User: The target is large ribosomal subunit protein uL29 from the Patescibacteria group: MKRKDTLKELRAKSAEALVRERATLATHLRDLAFKLSSNQLKDVRKVREAKTRLARVNAVLAEKATA

The starting binder is an 87-residue minibinder: DEEEEEEEEEEEDLSDEERRRQIARQLKVTLDWLKFIRRNYKFYVSIAKLGKSKKLRALLREEAKEAIKQYKSFKKFAKKLEKELAQ

Predicted starting complex, target first:
Amino acid sequence: MKRKDTLKELRAKSAEALVRERATLATHLRDLAFKLSSNQLKDVRKVREAKTRLARVNAVLAEKATA
Amino acid sequence: DEEEEEEEEEEEDLSDEERRRQIARQLKVTLDWLKFIRRNYKFYVSIAKLGKSKKLRALLREEAKEAIKQYKSFKKFAKKLEKELAQ
Repeated sequence: MKRKDTLKELRAKSAEALVRERATLATHLRDLAFKLSSNQLKDVRKVREAKTRLARVNAVLAEKATA
Repeated sequence: DEEEEEEEEEEEDLSDEERRRQIARQLKVTLDWLKFIRRNYKFYVSIAKLGKSKKLRALLREEAKEAIKQYKSFKKFAKKLEKELAQ
């Protein structure tokens, strides 16, 4: 259920829910980027994880939009 | 009348050069963030053109409007940092 089926999990969500999650992820990425630039972020893996999830959300939204 | 020692000439142990490097780092991140906002705007607009649902299109257009608002805000911040760096 964890990492291999992330796309399956996202595909189960409505397009509306994915748009809301994308907005939240974008805000989270902003906060991480500025923390990193001011040396306030200890775990840089969080940036890559958030970017990866954002890319997957984008892909599923594109799938649903073209449906 | 008084010769004050202007307590701020040596702001918190940072040399002038170190302070400028910090501002430059903030400026770089801000400029990269402006590029990211522009990508978000383009994404929302492109998906809205493909969307068949009126509700989905409205949500995406609202997010695009928010992206424009944030772009303007961070552009002002970038200009402020550029001005500080030039001094």

Where do they meet?

Expert: Binder helix 1 lies along the target's helices: V29 against target A33, F34 and S37, W33 against L29 and R30, F36 against A26 and L54, and F43 against R22, N58 and L61. Binder N40 and Y44 hydrogen-bond to target R22. Helix 2 reaches target A15, E16, V19, R30 and F34. Every structure and every gain, loss or tie here is a computational estimate, not a measurement.

User: If N40F+F74W were made, would predicted binding suffer?

Expert: Yes, severely. Binder N40 hydrogen-bonds to target R22, and binder F74 rests on target R30 and F34. Phenylalanine cannot make that bond, and both replacements are bulkier, but the candidate has no reliable pose to show what goes wrong.

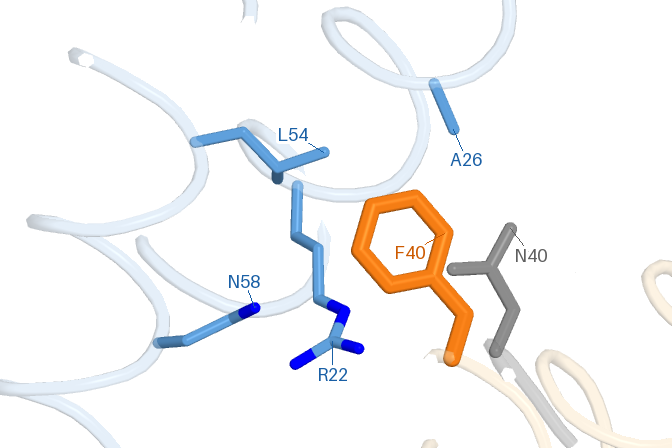
N40F near target R22, A26, L54 and N58, with the old side chain gray, the new one orange and target residues blue. These views use one predicted model apiece and draw its polar contacts as dashes; the text counts only contacts that most of the models share.

User: Is I47L+L59M predicted to bind more tightly or more loosely than the parent, the best design so far?

Expert: More tightly, so it becomes the parent. Binder L47 keeps target A62 and adds L61, while M59 keeps target E16 and V19 and reaches R20. Binder K55 and L56 also gain target E16 and A65, respectively. Broader nonpolar contact probably helps, though either substitution could be responsible.

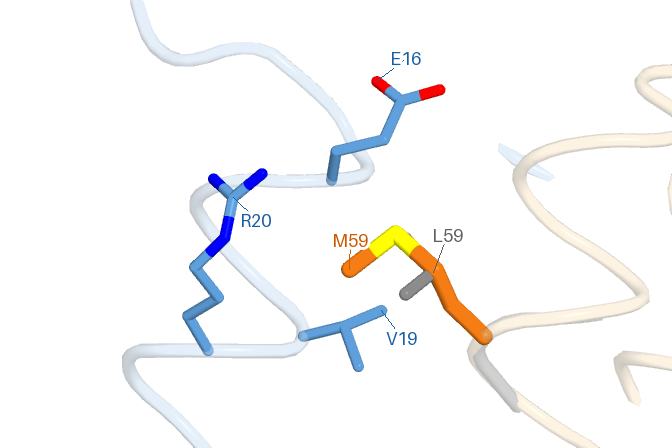
L59M beside target E16, V19 and R20.

User: Can L50K+L56Q be regarded as beneficial in the model?

Expert: No, it is highly detrimental. In the parent, binder L50 lies against target T66, and L56 against target A15 and A65. Polar replacements may suit these small side chains poorly, but no dependable pose emerges.

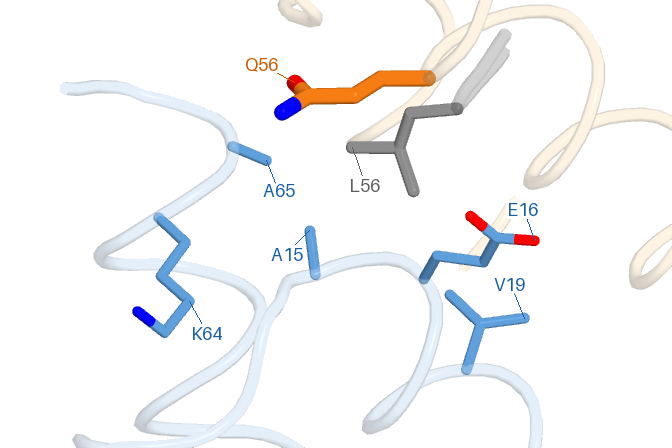
L56Q near target A15, E16, V19 and A65.

User: Does R25S+G51T tighten or loosen the modelled complex?

Expert: It tightens it, and both substitutions carry forward. Binder R25 and G51 only graze the target. Now S25 hydrogen-bonds to the backbone of target S37, and T51, in the binder's loop, bonds to the backbone of target A65 and packs against it. These anchors at opposite ends of the site plausibly outweigh binder K52 losing target A67.

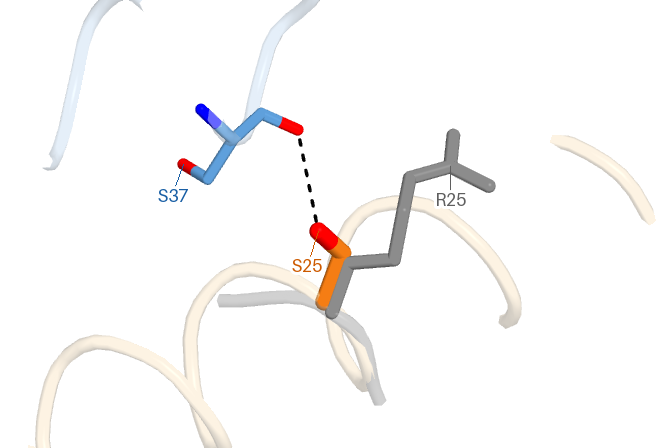
R25S beside target S37.

User: Would the predictions prefer Y44F+F74A over the parent?

Expert: No, the parent is predicted to bind far better. Binder F44 still leans on target R22 but lacks the hydroxyl that bonds to it, and A74 is too short to hold target R30 and F34. Binder W33 and M59 also lose target A26 and R20, respectively. Either substitution could account for the drop.

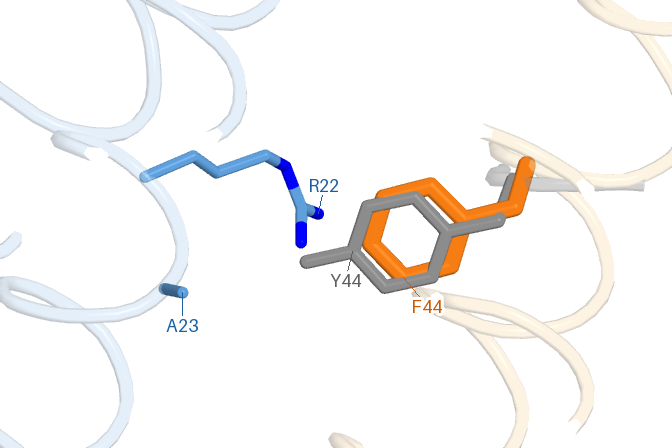
Y44F beside target R22 and A23.

User: Would N40S hurt predicted binding?

Expert: No, it improves it, and this candidate is the new parent. Binder S40 hydrogen-bonds to target R22 just as asparagine does. The smaller side chain may fit more easily, but the contacts do not explain the gain.

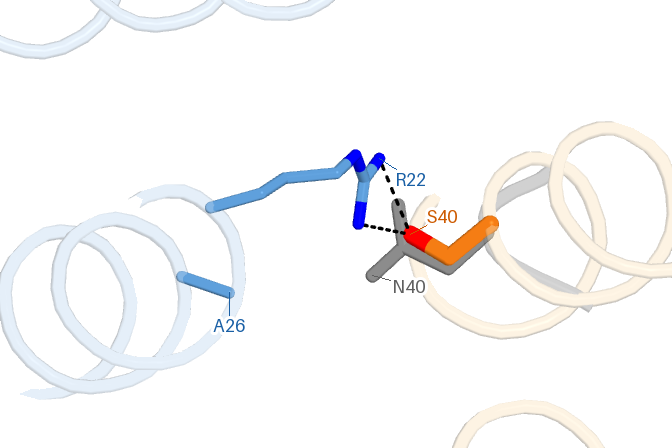
N40S near target R22 and A26.

User: Is F36R+L56K expected to bind more tightly or more loosely?

Expert: Far more loosely. Binder F36 covers a nonpolar patch of target A26, L29 and L54, whereas R36 gives that up and brings a positive charge near target K51. Binder K56 keeps target A15, but it and binder T51 stop packing on target A65. Lost packing and repulsion probably both contribute, despite binder M59 gaining target A15.

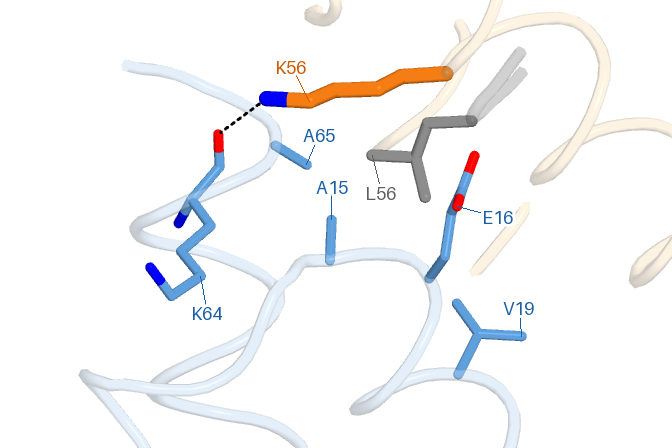
L56K near target A15, E16, V19 and A65.

User: Does S40A+F43H count as beneficial in the predictions?

Expert: No, it is strongly detrimental. Without a hydroxyl, binder A40 merely brushes target R22. Binder H43 makes its own hydrogen bond to R22 and keeps target N58, but loses L61. The new bond apparently cannot repay those losses.

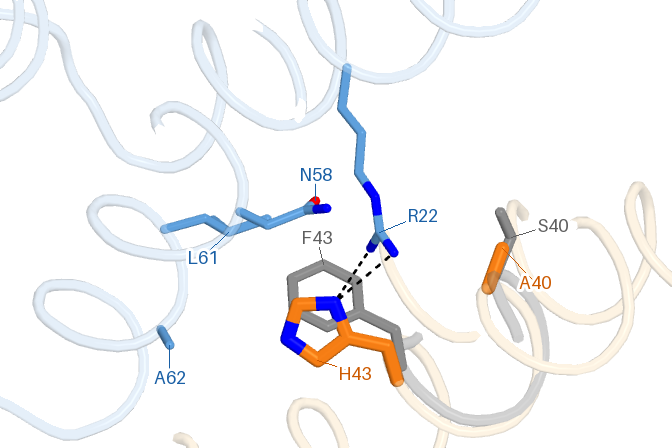
S40A+F43H near target R22, N58, L61 and A62.

User: In the model, does E63Q tighten or loosen the complex?

Expert: Neither, so the parent stays. Binder E63 rests on target V19, while Q63 only skims V19 and A23. Neither the charge nor that contact seems to matter much.

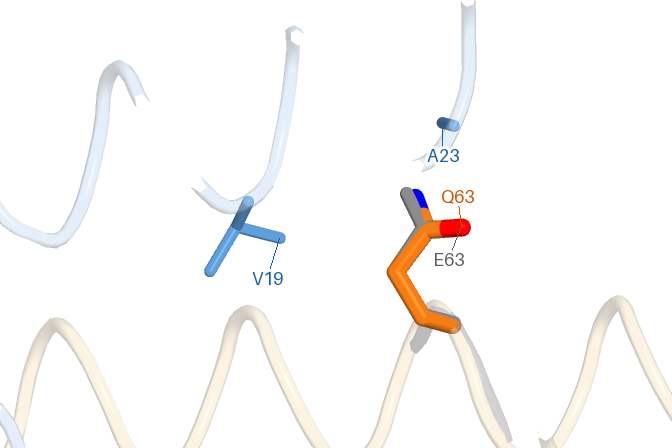
E63Q near target V19 and A23.

User: Would F43T+L56R be preferred over the parent?

Expert: No, its predicted binding is much poorer. It removes the binder ring lying on target R22, N58 and L61 and puts a charge where leucine meets target A15 and A65. With no trustworthy pose, the new contacts are unknown.

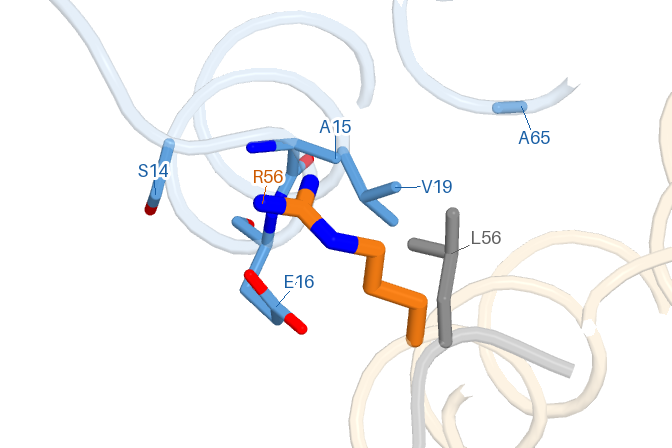
L56R, laid onto the parent's pose, near target A15, E16, V19 and A65.

User: If S25P were made, would predicted binding suffer?

Expert: No, it holds steady, and the parent is kept. In this parent, binder S25 only grazes target S37, and P25 packs against it. Proline cannot donate a hydrogen bond, so one seems dispensable here.

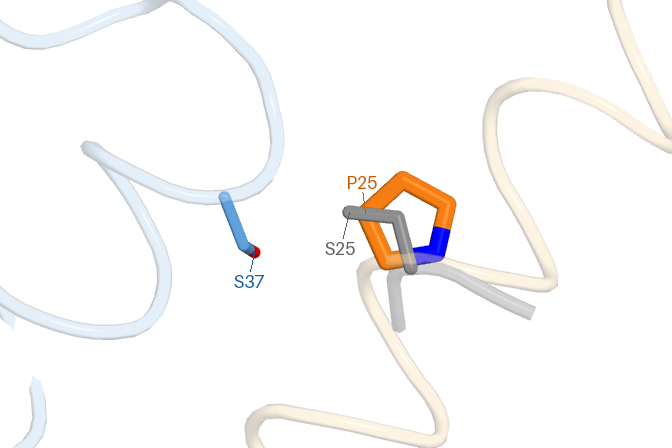
S25P beside target S37.

User: Is S25R+M59A predicted to bind more tightly or more loosely?

Expert: About as well, leaving the parent in place. Binder R25 packs on target S37 and bonds to its backbone, while A59 loses target E16 and hardly reaches V19. Binder L56 and L60 pick up those residues, but the binder's V29 and W33 lose some packing and T51 loses its hydrogen bond. Gains and losses may cancel.

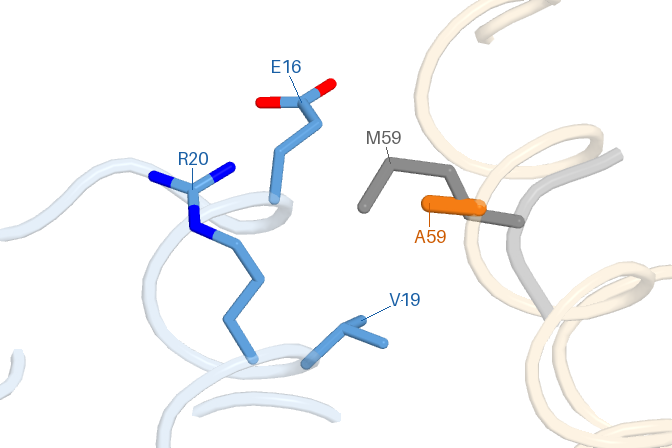
M59A near target E16, V19 and R20.

User: Can F36K+E63L be called beneficial in the model?

Expert: No, it is very detrimental. Binder K36 makes no lasting contact, abandoning target A26, L29 and L54, and L63 shifts from target V19 to A23. Binder L56 and L60 take up V19, but contacts with target A62, A65 and T66 are lost. As with arginine, a charge at 36 probably suits the nonpolar patch badly, though neither is tested alone.

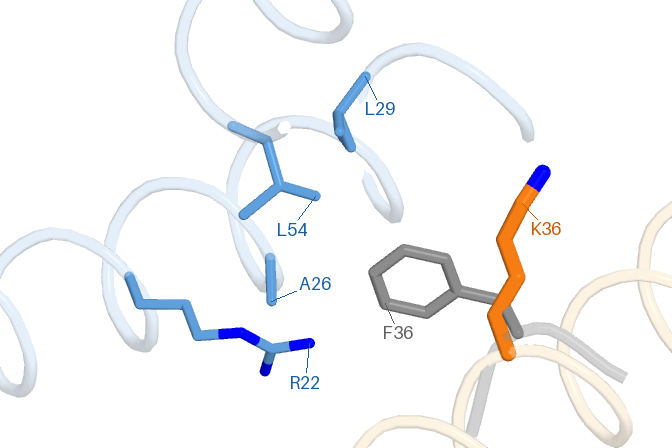
F36K near target R22, A26, L29 and L54.

User: Does L50F+K55E tighten or loosen the computed complex?

Expert: Neither, and the parent remains. Binder F50 only brushes target A65 and T66, where leucine packs on T66. Binder E55 replaces lysine's contact with target E16 by a nearby like charge. Both look unfavorable, so these positions are perhaps peripheral enough to tolerate it.

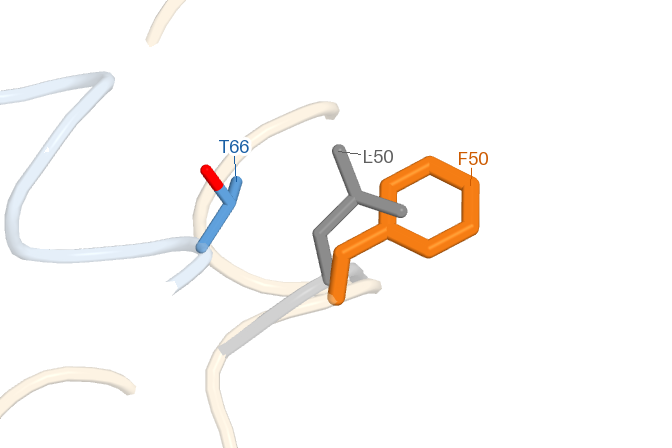
L50F beside target T66.

User: Would the model prefer F43W+L47D over the parent?

Expert: No, the parent is expected to bind far better. Binder W43 keeps target R22 and N58 but trades L61 for L54. Binder D47 leaves target L61, A62 and A65 for V19 and a salt bridge with R22. The pose shifts, and binder V29 loses target A33, F34 and S37, though F74 gains A33. The salt bridge seems a poor exchange for that packing.

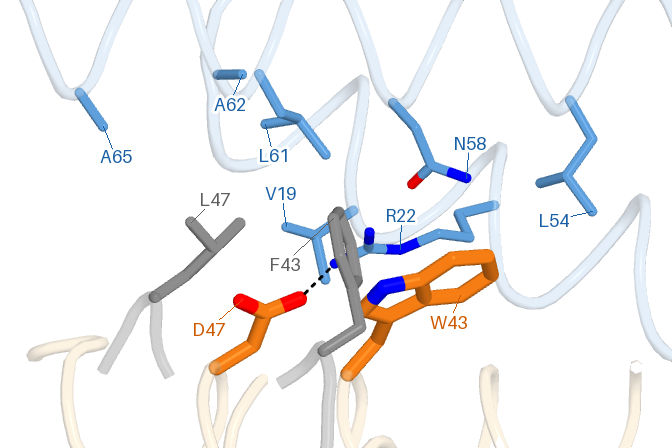
F43W+L47D near target V19, R22, L54, N58, L61 and A62.

User: Would F43T alone hurt predicted binding?

Expert: Yes, it would. Binder T43 makes no stable contact where phenylalanine spans target R22, N58 and L61. Binder V29 and W33 also lose target S37 and L29, respectively, while L60 gains V19. This isolates the ring's value, and the larger drop with F43T+L56R suggests that L56R does harm of its own.

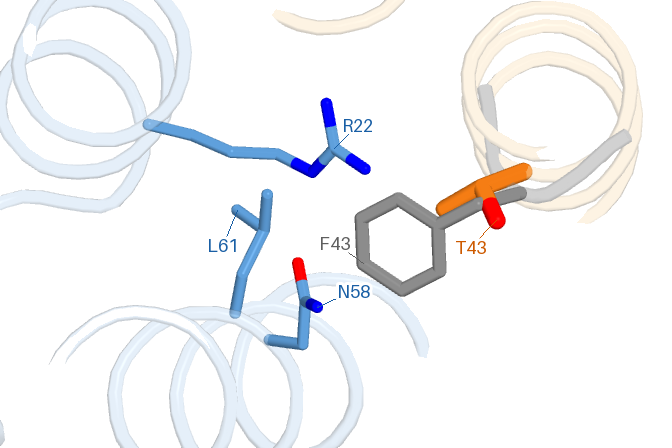
F43T near target R22, N58 and L61.

User: Is F36L+L56M expected to bind more tightly or more loosely?

Expert: More loosely. Binder L36 loses target A26 and scarcely reaches L29 and L54, while M56 keeps target A15 but not A65. Binder V29, W33 and L50 also shed contacts. Both replacements are nonpolar, so size and shape appear to matter too.

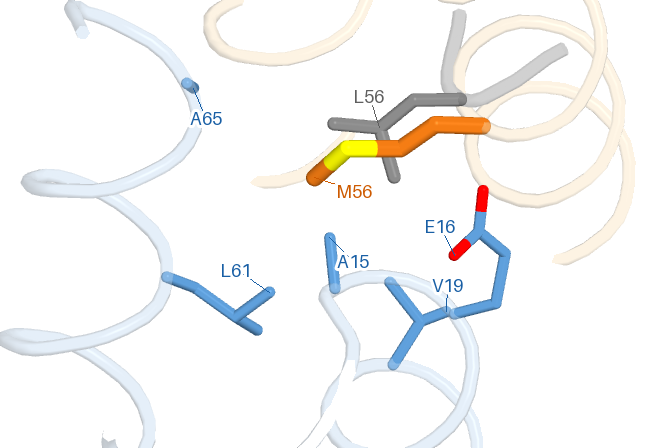
L56M near target A15, E16, V19 and A65.

User: Can F43S+Y44M be regarded as beneficial in the predictions?

Expert: No, it is severely detrimental. Binder S43 loses target N58 and L61 and only grazes R22. Binder M44 still lies against R22, but without tyrosine's hydrogen bond. Removing both rings probably leaves that arginine poorly held.

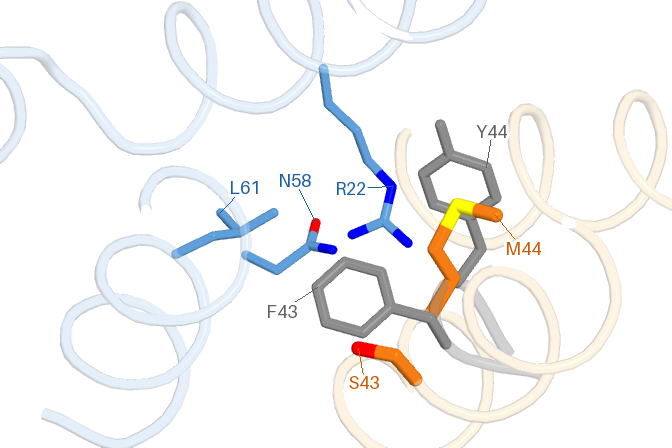
F43S+Y44M near target R22, N58 and L61.

User: Which design is best overall?

Expert: The one carrying R25S+N40S+I47L+G51T+L59M. It has a confidently modelled interface and is predicted to bind far better than the start: DEEEEEEEEEEEDLSDEERRRQIASQLKVTLDWLKFIRRSYKFYVSLAKLTKSKKLRAMLREEAKEAIKQYKSFKKFAKKLEKELAQ

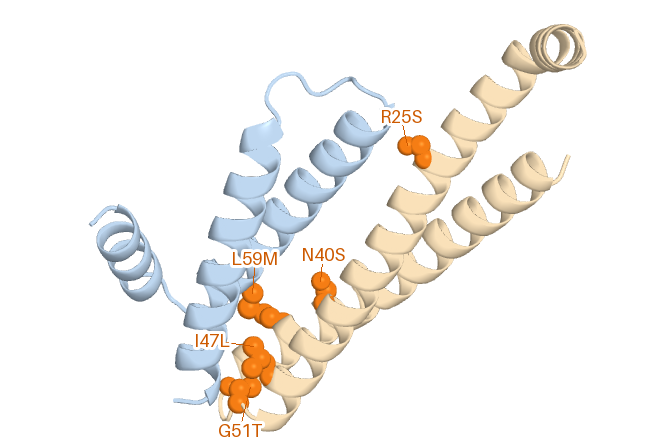
The final complex, with the target pale blue, the binder pale orange and side chains that differ from the start as orange spheres.

User: What does this target want from a binder?

Expert: The predictions favor nonpolar packing around a well-held target R22. That arginine takes hydrogen bonds from a small polar residue at binder 40, with serine preferred to asparagine, and from tyrosine at 44. Phenylalanine is favored at binder 43, across target R22, N58 and L61, and at 36, over target A26, L29 and L54.

At one end, the favored design has binder L47 on target L61, A62 and A65, T51 bonded to the A65 backbone, and L56 between target A15 and A65. At the other, binder V29, W33 and F74 gather around target F34, though V29 and W33 are never varied. Binder positions 25, 50, 55, 59 and 63 look more tolerant.

The predictions disfavor shrinking the aromatic side chains, placing charges at binder 36, 47 or 56, and giving up the hydrogen bonds from 40 and 44. Most of this rests on paired substitutions, so the clearest single-position evidence is for S40 and F43.